# Mutations in a nanobody designed against ribosomal protein eL31

An arginine on a strand of large ribosomal subunit protein eL31, from Thermoprotei, offered a binder a positive charge, hydrogen bond donors and a long side chain to lie against. Near it ran a row of valines.

Target sequence: MATKEKEEKSVSVVVIPLRKAYYVPRPKRANKAVKLVREYVQRHFKVDEVKISNDLNEFIWSRNREKPPRRVKVSVRIIEEEESKIAIVSLAGETPS

Starting nanobody (VHH): QVQLVESGGGLVQAGGSLRLSCAASGRISRDDTFGWFRQAPGKEREIVGAIIGDYDPEYYADSVRGRVTISRDYAQNTVYLQMNSLKPEDTAVYYCAAADSDGFVIFDDEKYYDYWGQGTQVTVSS

This is the structural model for those sequences.
Amino acid sequence: MATKEKEEKSVSVVVIPLRKAYYVPRPKRANKAVKLVREYVQRHFKVDEVKISNDLNEFIWSRNREKPPRRVKVSVRIIEEEESKIAIVSLAGETPS
Amino acid sequence: QVQLVESGGGLVQAGGSLRLSCAASGRISRDDTFGWFRQAPGKEREIVGAIIGDYDPEYYADSVRGRVTISRDYAQNTVYLQMNSLKPEDTAVYYCAAADSDGFVIFDDEKYYDYWGQGTQVTVSS
């Protein structure tokens, strides 16, 4: 079952809670939200690197850095390149309020 | 602890409709994720769809897309699965599952759901 694959991995749709971004001072909340996305994806998908797409990054910052969404629905695509696994994370749908 | 009890299963002819209910009791949050899964004879259990809180349904499996609807009634603490245009391959035991609101969820991965009902049988005759 160990096969070297570069792409064509299935996409997972997940919900990531971002409420902990509100535990930091207001100016730092959007950055914390982005960090939470990386941490959750890295831990649960066991990848070496997490790349956040521009659409997701812009969504987290869209209201302003002090009011990131409290959760996001994202699509996670896993790519294996030689000796590393990379998760590509992009926006999948609307964020609940 | 959350307890989930499914009901509404039964025998139905192909092309028919059926509504399943999942009564939830115990500690229930408005933001909990509920999923409907099914297991056909000899197959692995698979996602049908999921809903978070009182939002629109967040996920449907391709095999049922366009034929099912998930909804939630907070007053009754009940989640519904409306199934239309049923096919013999929809024959399975259907399970309701729930995940805590504070958790990370991969919608089609059953390991992310903490609570499960006993299942209700749906049989679709040709």

Every structure and effect on binding described here came from a model's predictions, and none was measured. Residues are numbered sequentially along each chain, without an antibody scheme.

That arginine, the target's Arg71, began in a salt bridge with the binder's Asp31. The binder's CDR3 loop paired backbone to backbone with the target strand at Val13 and Val15. The starting design was the first reference, meaning the best design so far, from which each mutant was made and against which it was judged.

## Tryptophan in place of Tyr55, isoleucine in place of Phe104, leucine in place of Val105

The modelled interface deteriorated sharply, and no reliable pose emerged. In CDR3, Phe104 had rested against the target's Val14, Ile16, Tyr40 and His44, while Val105 paired with its Val15. Tyr55 in CDR2 had no stable contact. Isoleucine may have covered that largely hydrophobic patch poorly, though its effect was not isolated.

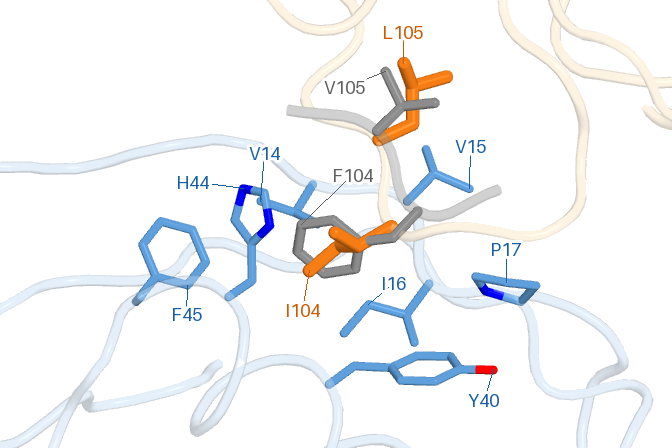
Isoleucine in place of Phe104 and leucine in place of Val105 near target Val14, Val15 and Tyr40, with old side chains gray, new ones orange and target residues blue. These views use one predicted model apiece and draw its polar contacts as dashes; only those that persist from model to model count as bonds in the text.

## Serine in place of Phe104, threonine in place of Val105, leucine in place of Phe107

This mutant came out far behind in the prediction and could not be placed with confidence. Phe107 had covered the target's Val13, Val15 and Lys73. Removing both CDR3 rings while adding hydroxyl groups probably left too little nonpolar surface against the strand.

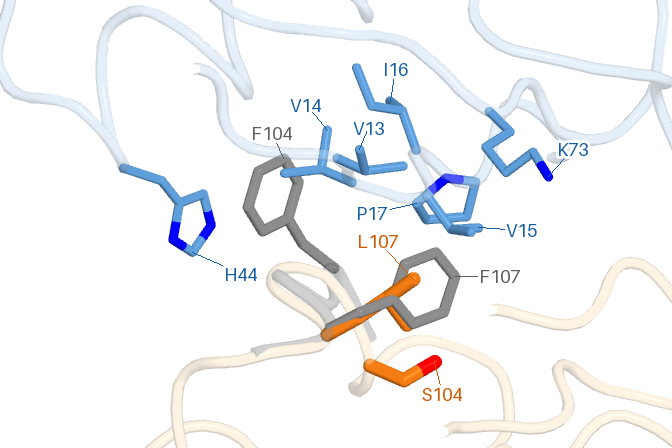
Serine in place of Phe104 and leucine in place of Phe107, overlaid on the reference pose near target Val13, Val15 and His44.

## Aspartate in place of Tyr55, tyrosine in place of Gly103, aspartate in place of Tyr112

These mutations were predicted to be severely damaging, leaving the pose uncertain. In CDR3, Gly103 had grazed the target's Val15 and Pro17, and Tyr112 had leaned on and hydrogen bonded to its His44. Crowding at 103 or the shorter reach of aspartate at 112 could have been responsible.

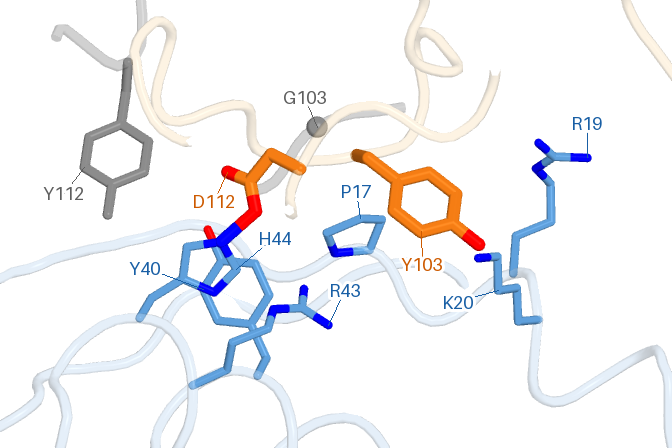
Tyrosine in place of Gly103 and aspartate in place of Tyr112, with target Pro17, Arg19 and His44.

## Threonine in place of Asp31, glycine in place of Ile52, aspartate in place of Tyr59

By the model, this mutant was much less likely to bind, and it had no dependable pose. Besides Asp31's salt bridge from CDR1, it removed the CDR2 side chains that had covered the target's Val15 and Arg71 (Ile52) and Val13 (Tyr59). Glycine and aspartate were plausibly poor partners for those valines.

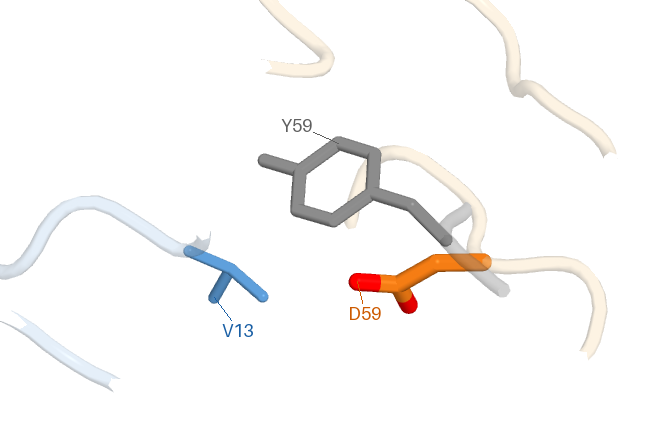
Aspartate in place of Tyr59, overlaid on the reference pose beside target Val13.

## Threonine in place of Asp31, leucine in place of Ile52, isoleucine in place of Phe107

The modelled interface improved greatly, and this mutant became the reference. The salt bridge and packing at the target's Arg71 gave way to backbone hydrogen bonds with Thr31 and Leu52. Leu52 still met the target's Val15 and now reached its Lys73. Ile107 preserved the phenylalanine's contacts, although neighbouring Ile106 lost the target's Val14. The new aliphatic shapes may have fitted the strands better, but no single mutation could be credited.

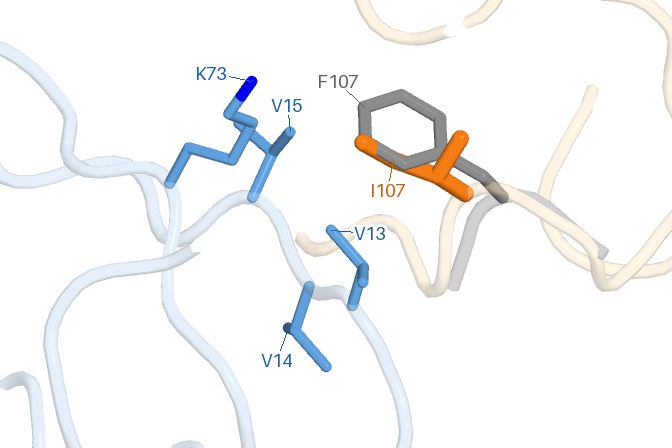
Isoleucine in place of Phe107, with target Val13, Val15 and Lys73.

## Glycine in place of Asp32, isoleucine in place of Asp102, tyrosine in place of Val105

The prediction put this mutant far behind, without a trustworthy pose. Asp32 in CDR1 had only brushed the target's Arg71, but Asp102 in CDR3 had formed a salt bridge with its Arg19, which isoleucine could not replace. A bulky tyrosine may also have disturbed the backbone pairing at 105.

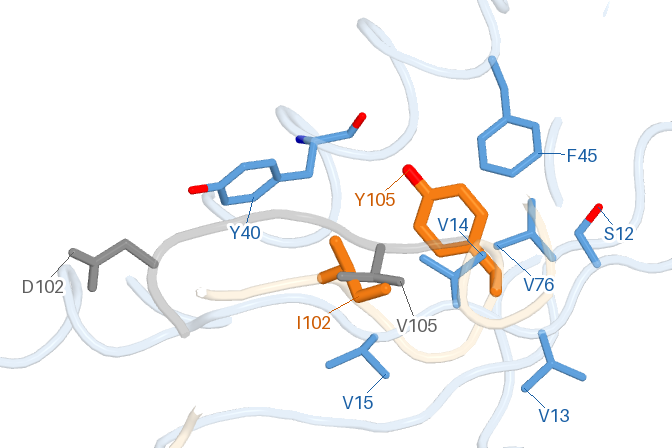
Tyrosine in place of Val105 and isoleucine in place of Asp102, overlaid on the reference pose near target Val13, Val15 and Phe45.

## Lysine in place of Leu52, leucine in place of Tyr59, glycine in place of Ser101

Binding became much less likely by the model, which found no convincing placement. Lysine put a charge where Leu52 had met the target's Val15 and Lys73, possibly repelling that lysine and Arg71. The ring over the target's Val13 also went, while Ser101 in CDR3 had made only glancing contacts.

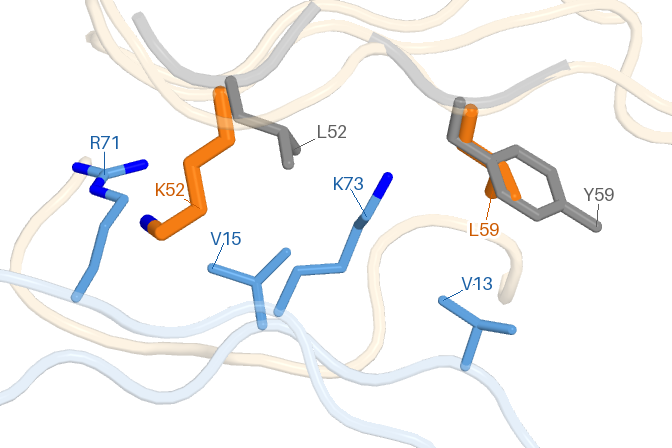
Lysine in place of Leu52 and leucine in place of Tyr59, overlaid on the reference pose near target Val13, Arg71 and Lys73.

## Aspartate in place of Thr31, arginine in place of Ile106, leucine in place of Ile107

This combination was predicted to be strongly damaging. Asp31 kept the backbone hydrogen bond to the target's Arg71. Arg106 still lay against the target's Phe45, adding contact with Val14 and a hydrogen bond to Ser12, while Leu107 lost the target's Lys73. The cost of holding a charge against hydrophobic residues may have outweighed the added contacts.

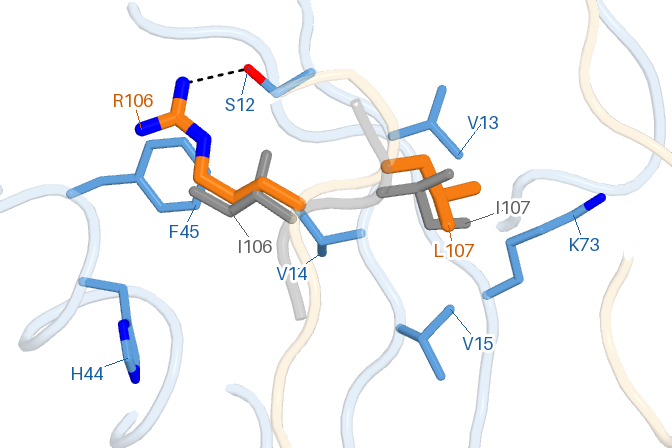
Arginine in place of Ile106 and leucine in place of Ile107, with target Ser12, Phe45 and Lys73.

## Valine in place of Leu52, glutamine in place of Ser101, tyrosine in place of Phe104

The modelled interface deteriorated badly, and the pose became unreliable. Valine shortened the side chain that had reached the target's Val15 and Lys73, and glutamine enlarged a marginal one. Tyrosine's hydroxyl may have been awkward to bury by the target's Val14 and Ile16, but the cause remained unresolved.

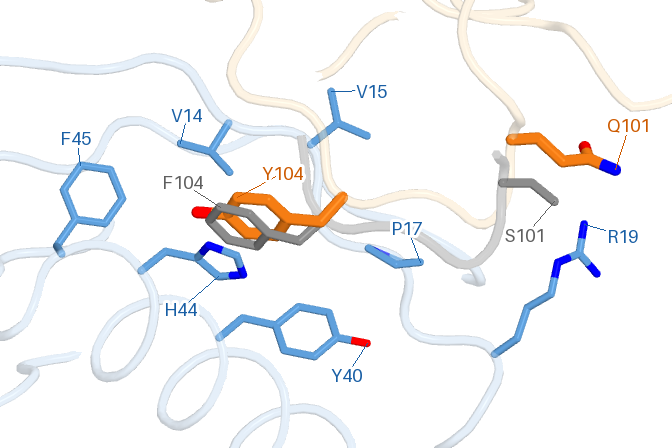
Tyrosine in place of Phe104 and glutamine in place of Ser101, with target Val14, Pro17 and Tyr40.

## Threonine in place of Leu52, leucine in place of Ser101, glutamate in place of Asp108

These mutations were predicted to be tolerated, finishing about level, and the reference stayed. Thr52 held the target's Val15 but lost Lys73 and Arg71. In CDR3, Leu101 made no lasting contact, Glu108 newly skimmed the target's Val11 and Ser12, and Asp102 gained packing against its Arg19. Gains and losses may have cancelled.

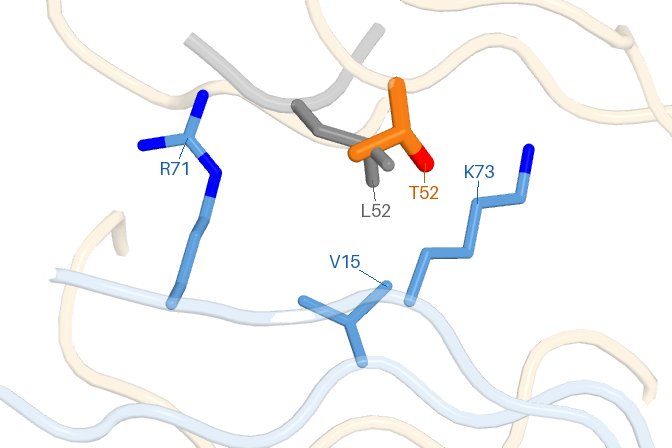
Threonine in place of Leu52, with target Val15, Arg71 and Lys73.

## Lysine in place of Arg30, leucine in place of Asp56, proline in place of Ser101

This mutant came out ahead in the prediction and became the reference. Asp56 in CDR2 had lacked a stable contact, whereas leucine settled against the target's Arg71, whose side chain has a nonpolar stretch. That was a plausible source of the gain. Lys30 and Pro101 had no persistent target contact, though proline might have stiffened CDR3.

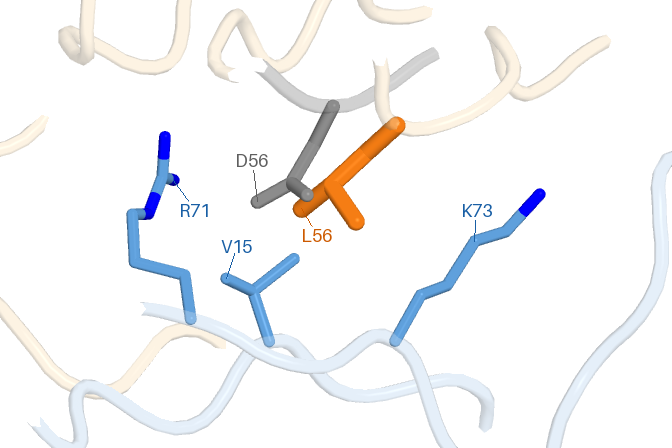
Leucine in place of Asp56, with target Val15, Arg71 and Lys73.

## Threonine in place of Ile28, serine in place of Ala99, glutamate in place of Asp109

Predicted to be advantageous, these mutations were carried into the reference. Neither position 28 in CDR1 nor 99 and 109 in CDR3 touched the target steadily, before or after. Thr31 gained packing against the target's Arg71, perhaps through a loop adjustment, but direct contacts did not explain the result.

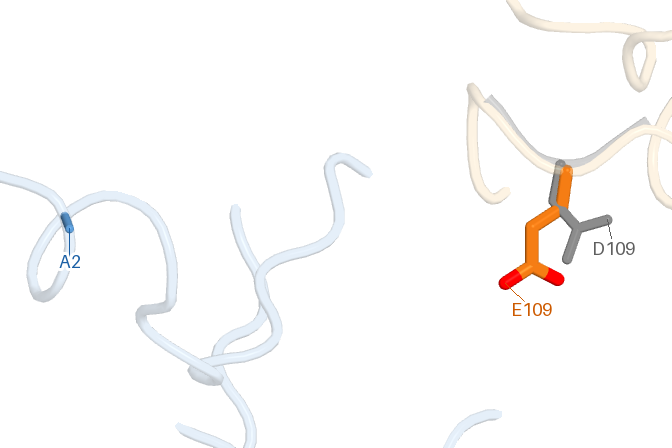
Glutamate in place of Asp109, with target Ala2.

## Isoleucine in place of Leu52, aspartate in place of Tyr55, serine in place of Tyr112

The mutant was less likely to bind, by the model. Ile52 kept leucine's contacts, Asp55 gained a salt bridge with the target's Arg71, and Leu56 reached its Lys73. However, the binder's Thr33 lost its hydrogen bond to Arg71, and Ser112 lacked tyrosine's bond to the target's His44. Those losses may have mattered more than the new charge pair.

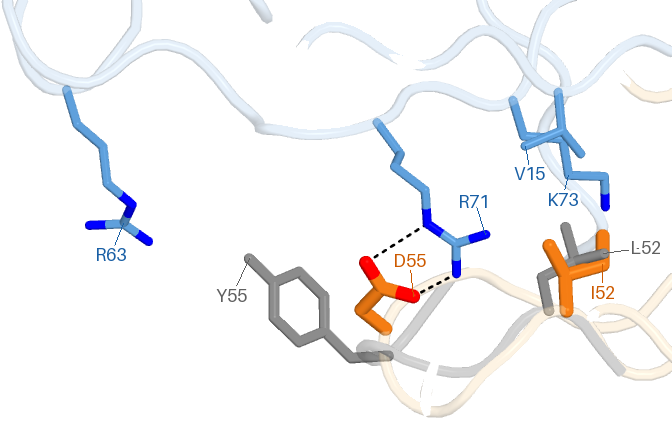
Isoleucine in place of Leu52 and aspartate in place of Tyr55, with target Val15, Arg71 and Lys73.

## Leucine in place of Thr31, isoleucine in place of Leu56, glutamine in place of Glu58

The modelled interface deteriorated steeply, and the binder shifted. Its residues 31, 33, 52 and 56 lost bonds or packing at the target's Arg71, with Ile56 merely grazing the target's Glu94. Gln58 in CDR2 lacked glutamate's backbone hydrogen bond to the target's Lys73, and Ile106 left its Val14. A new salt bridge from the binder's Asp32 to Arg71 and packing of its Tyr55 against Lys73 apparently could not compensate.

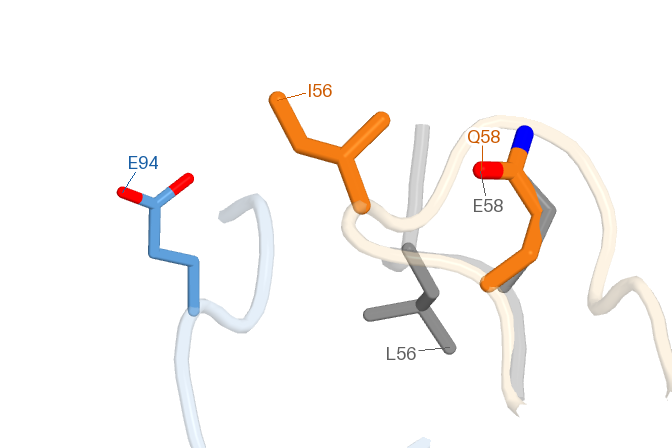
Isoleucine in place of Leu56 and glutamine in place of Glu58 near target Glu94, with the old binder overlaid on the new pose.

## Tyrosine in place of Pro57, tyrosine in place of Asp102, methionine in place of Gly103

This set was predicted to be highly damaging and gave no credible pose. Pro57 in CDR2 had nestled against the target's Lys73 and Glu94, with a backbone hydrogen bond to the lysine. Replacing it may have reshaped that loop, while CDR3 lost both a flexible glycine and its acidic partner for the target's Arg19.

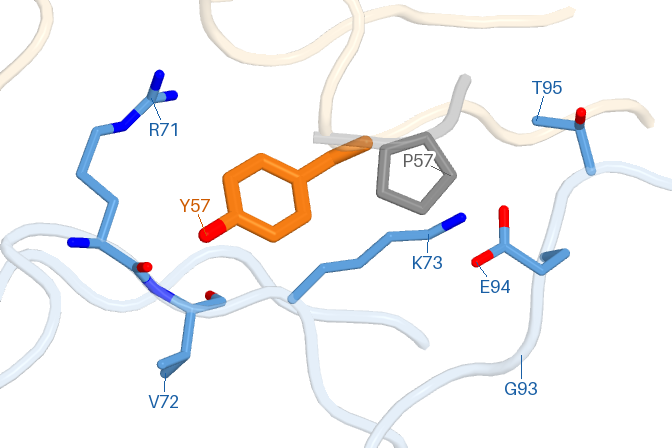
Tyrosine in place of Pro57, overlaid on the reference pose near target Lys73 and Glu94.

## Serine in place of Tyr59, asparagine in place of Asp102, phenylalanine in place of Gly103

The mutant fell far behind in the prediction, its placement uncertain. Serine lacked the ring that had covered the target's Val13, and asparagine lacked the charge that had paired with its Arg19. Phenylalanine added bulk near the target's Pro17. Any of these could have contributed.

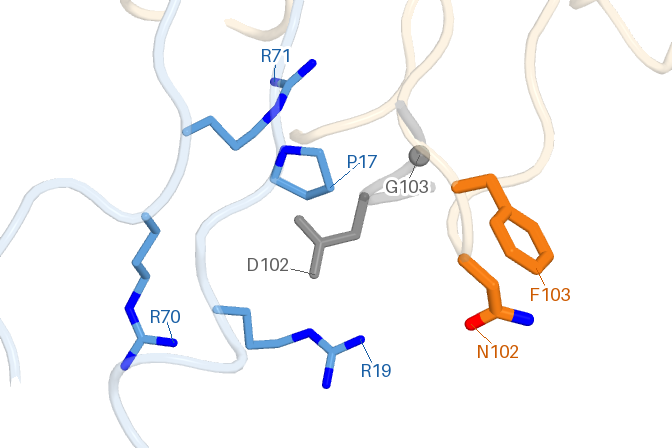
Phenylalanine in place of Gly103 and asparagine in place of Asp102, overlaid on the reference pose near target Pro17 and Arg19.

## The final design and what the target asked of it

The best design was the mutant that introduced Thr28, Ser99 and Glu109, having inherited Thr31, Leu52 and Ile107, then Lys30, Leu56 and Pro101. It came out far ahead of the start in the prediction, with a confidently modelled interface.

Final sequence: QVQLVESGGGLVQAGGSLRLSCAASGRTSKTDTFGWFRQAPGKEREIVGAILGDYLPEYYADSVRGRVTISRDYAQNTVYLQMNSLKPEDTAVYYCAASDPDGFVIIDEEKYYDYWGQGTQVTVSS

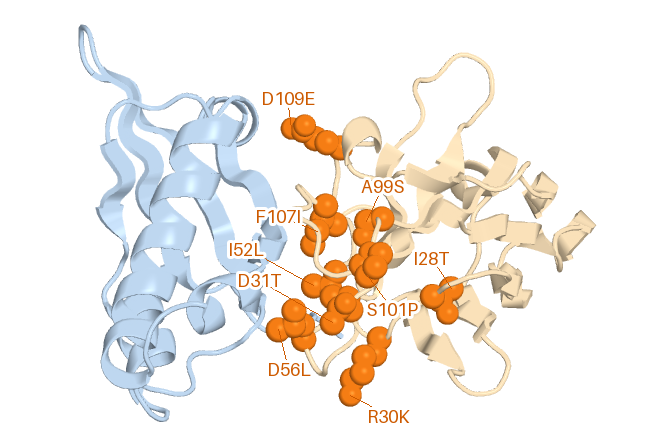
The whole final complex, with the target pale blue, the binder pale orange and side chains that differ from the start as orange spheres.

The predictions favored a hydrophobic CDR3 paired with the target's valine strand through the backbones of Val105 and Ile107. Phe104 covered the target's Val14, Ile16, Tyr40 and His44, and Ile106 met its Val14 and Phe45. Around this core, they favored an acid at binder position 102 for the target's Arg19, and tyrosines at 112 and 59 for its His44 and Val13.

At the target's Arg71 and Lys73, the preferred design used hydrogen bonds and packing without a salt bridge: threonines at binder positions 31 and 33, leucines at 52 and 56, and proline at 57.

The predictions went against mutants that replaced Phe104, Asp102, Val105 or Tyr59, put bulk at 103, or placed a positive charge at 52 or 106. Because mutations always came in groups, each preference at a single position remained an inference.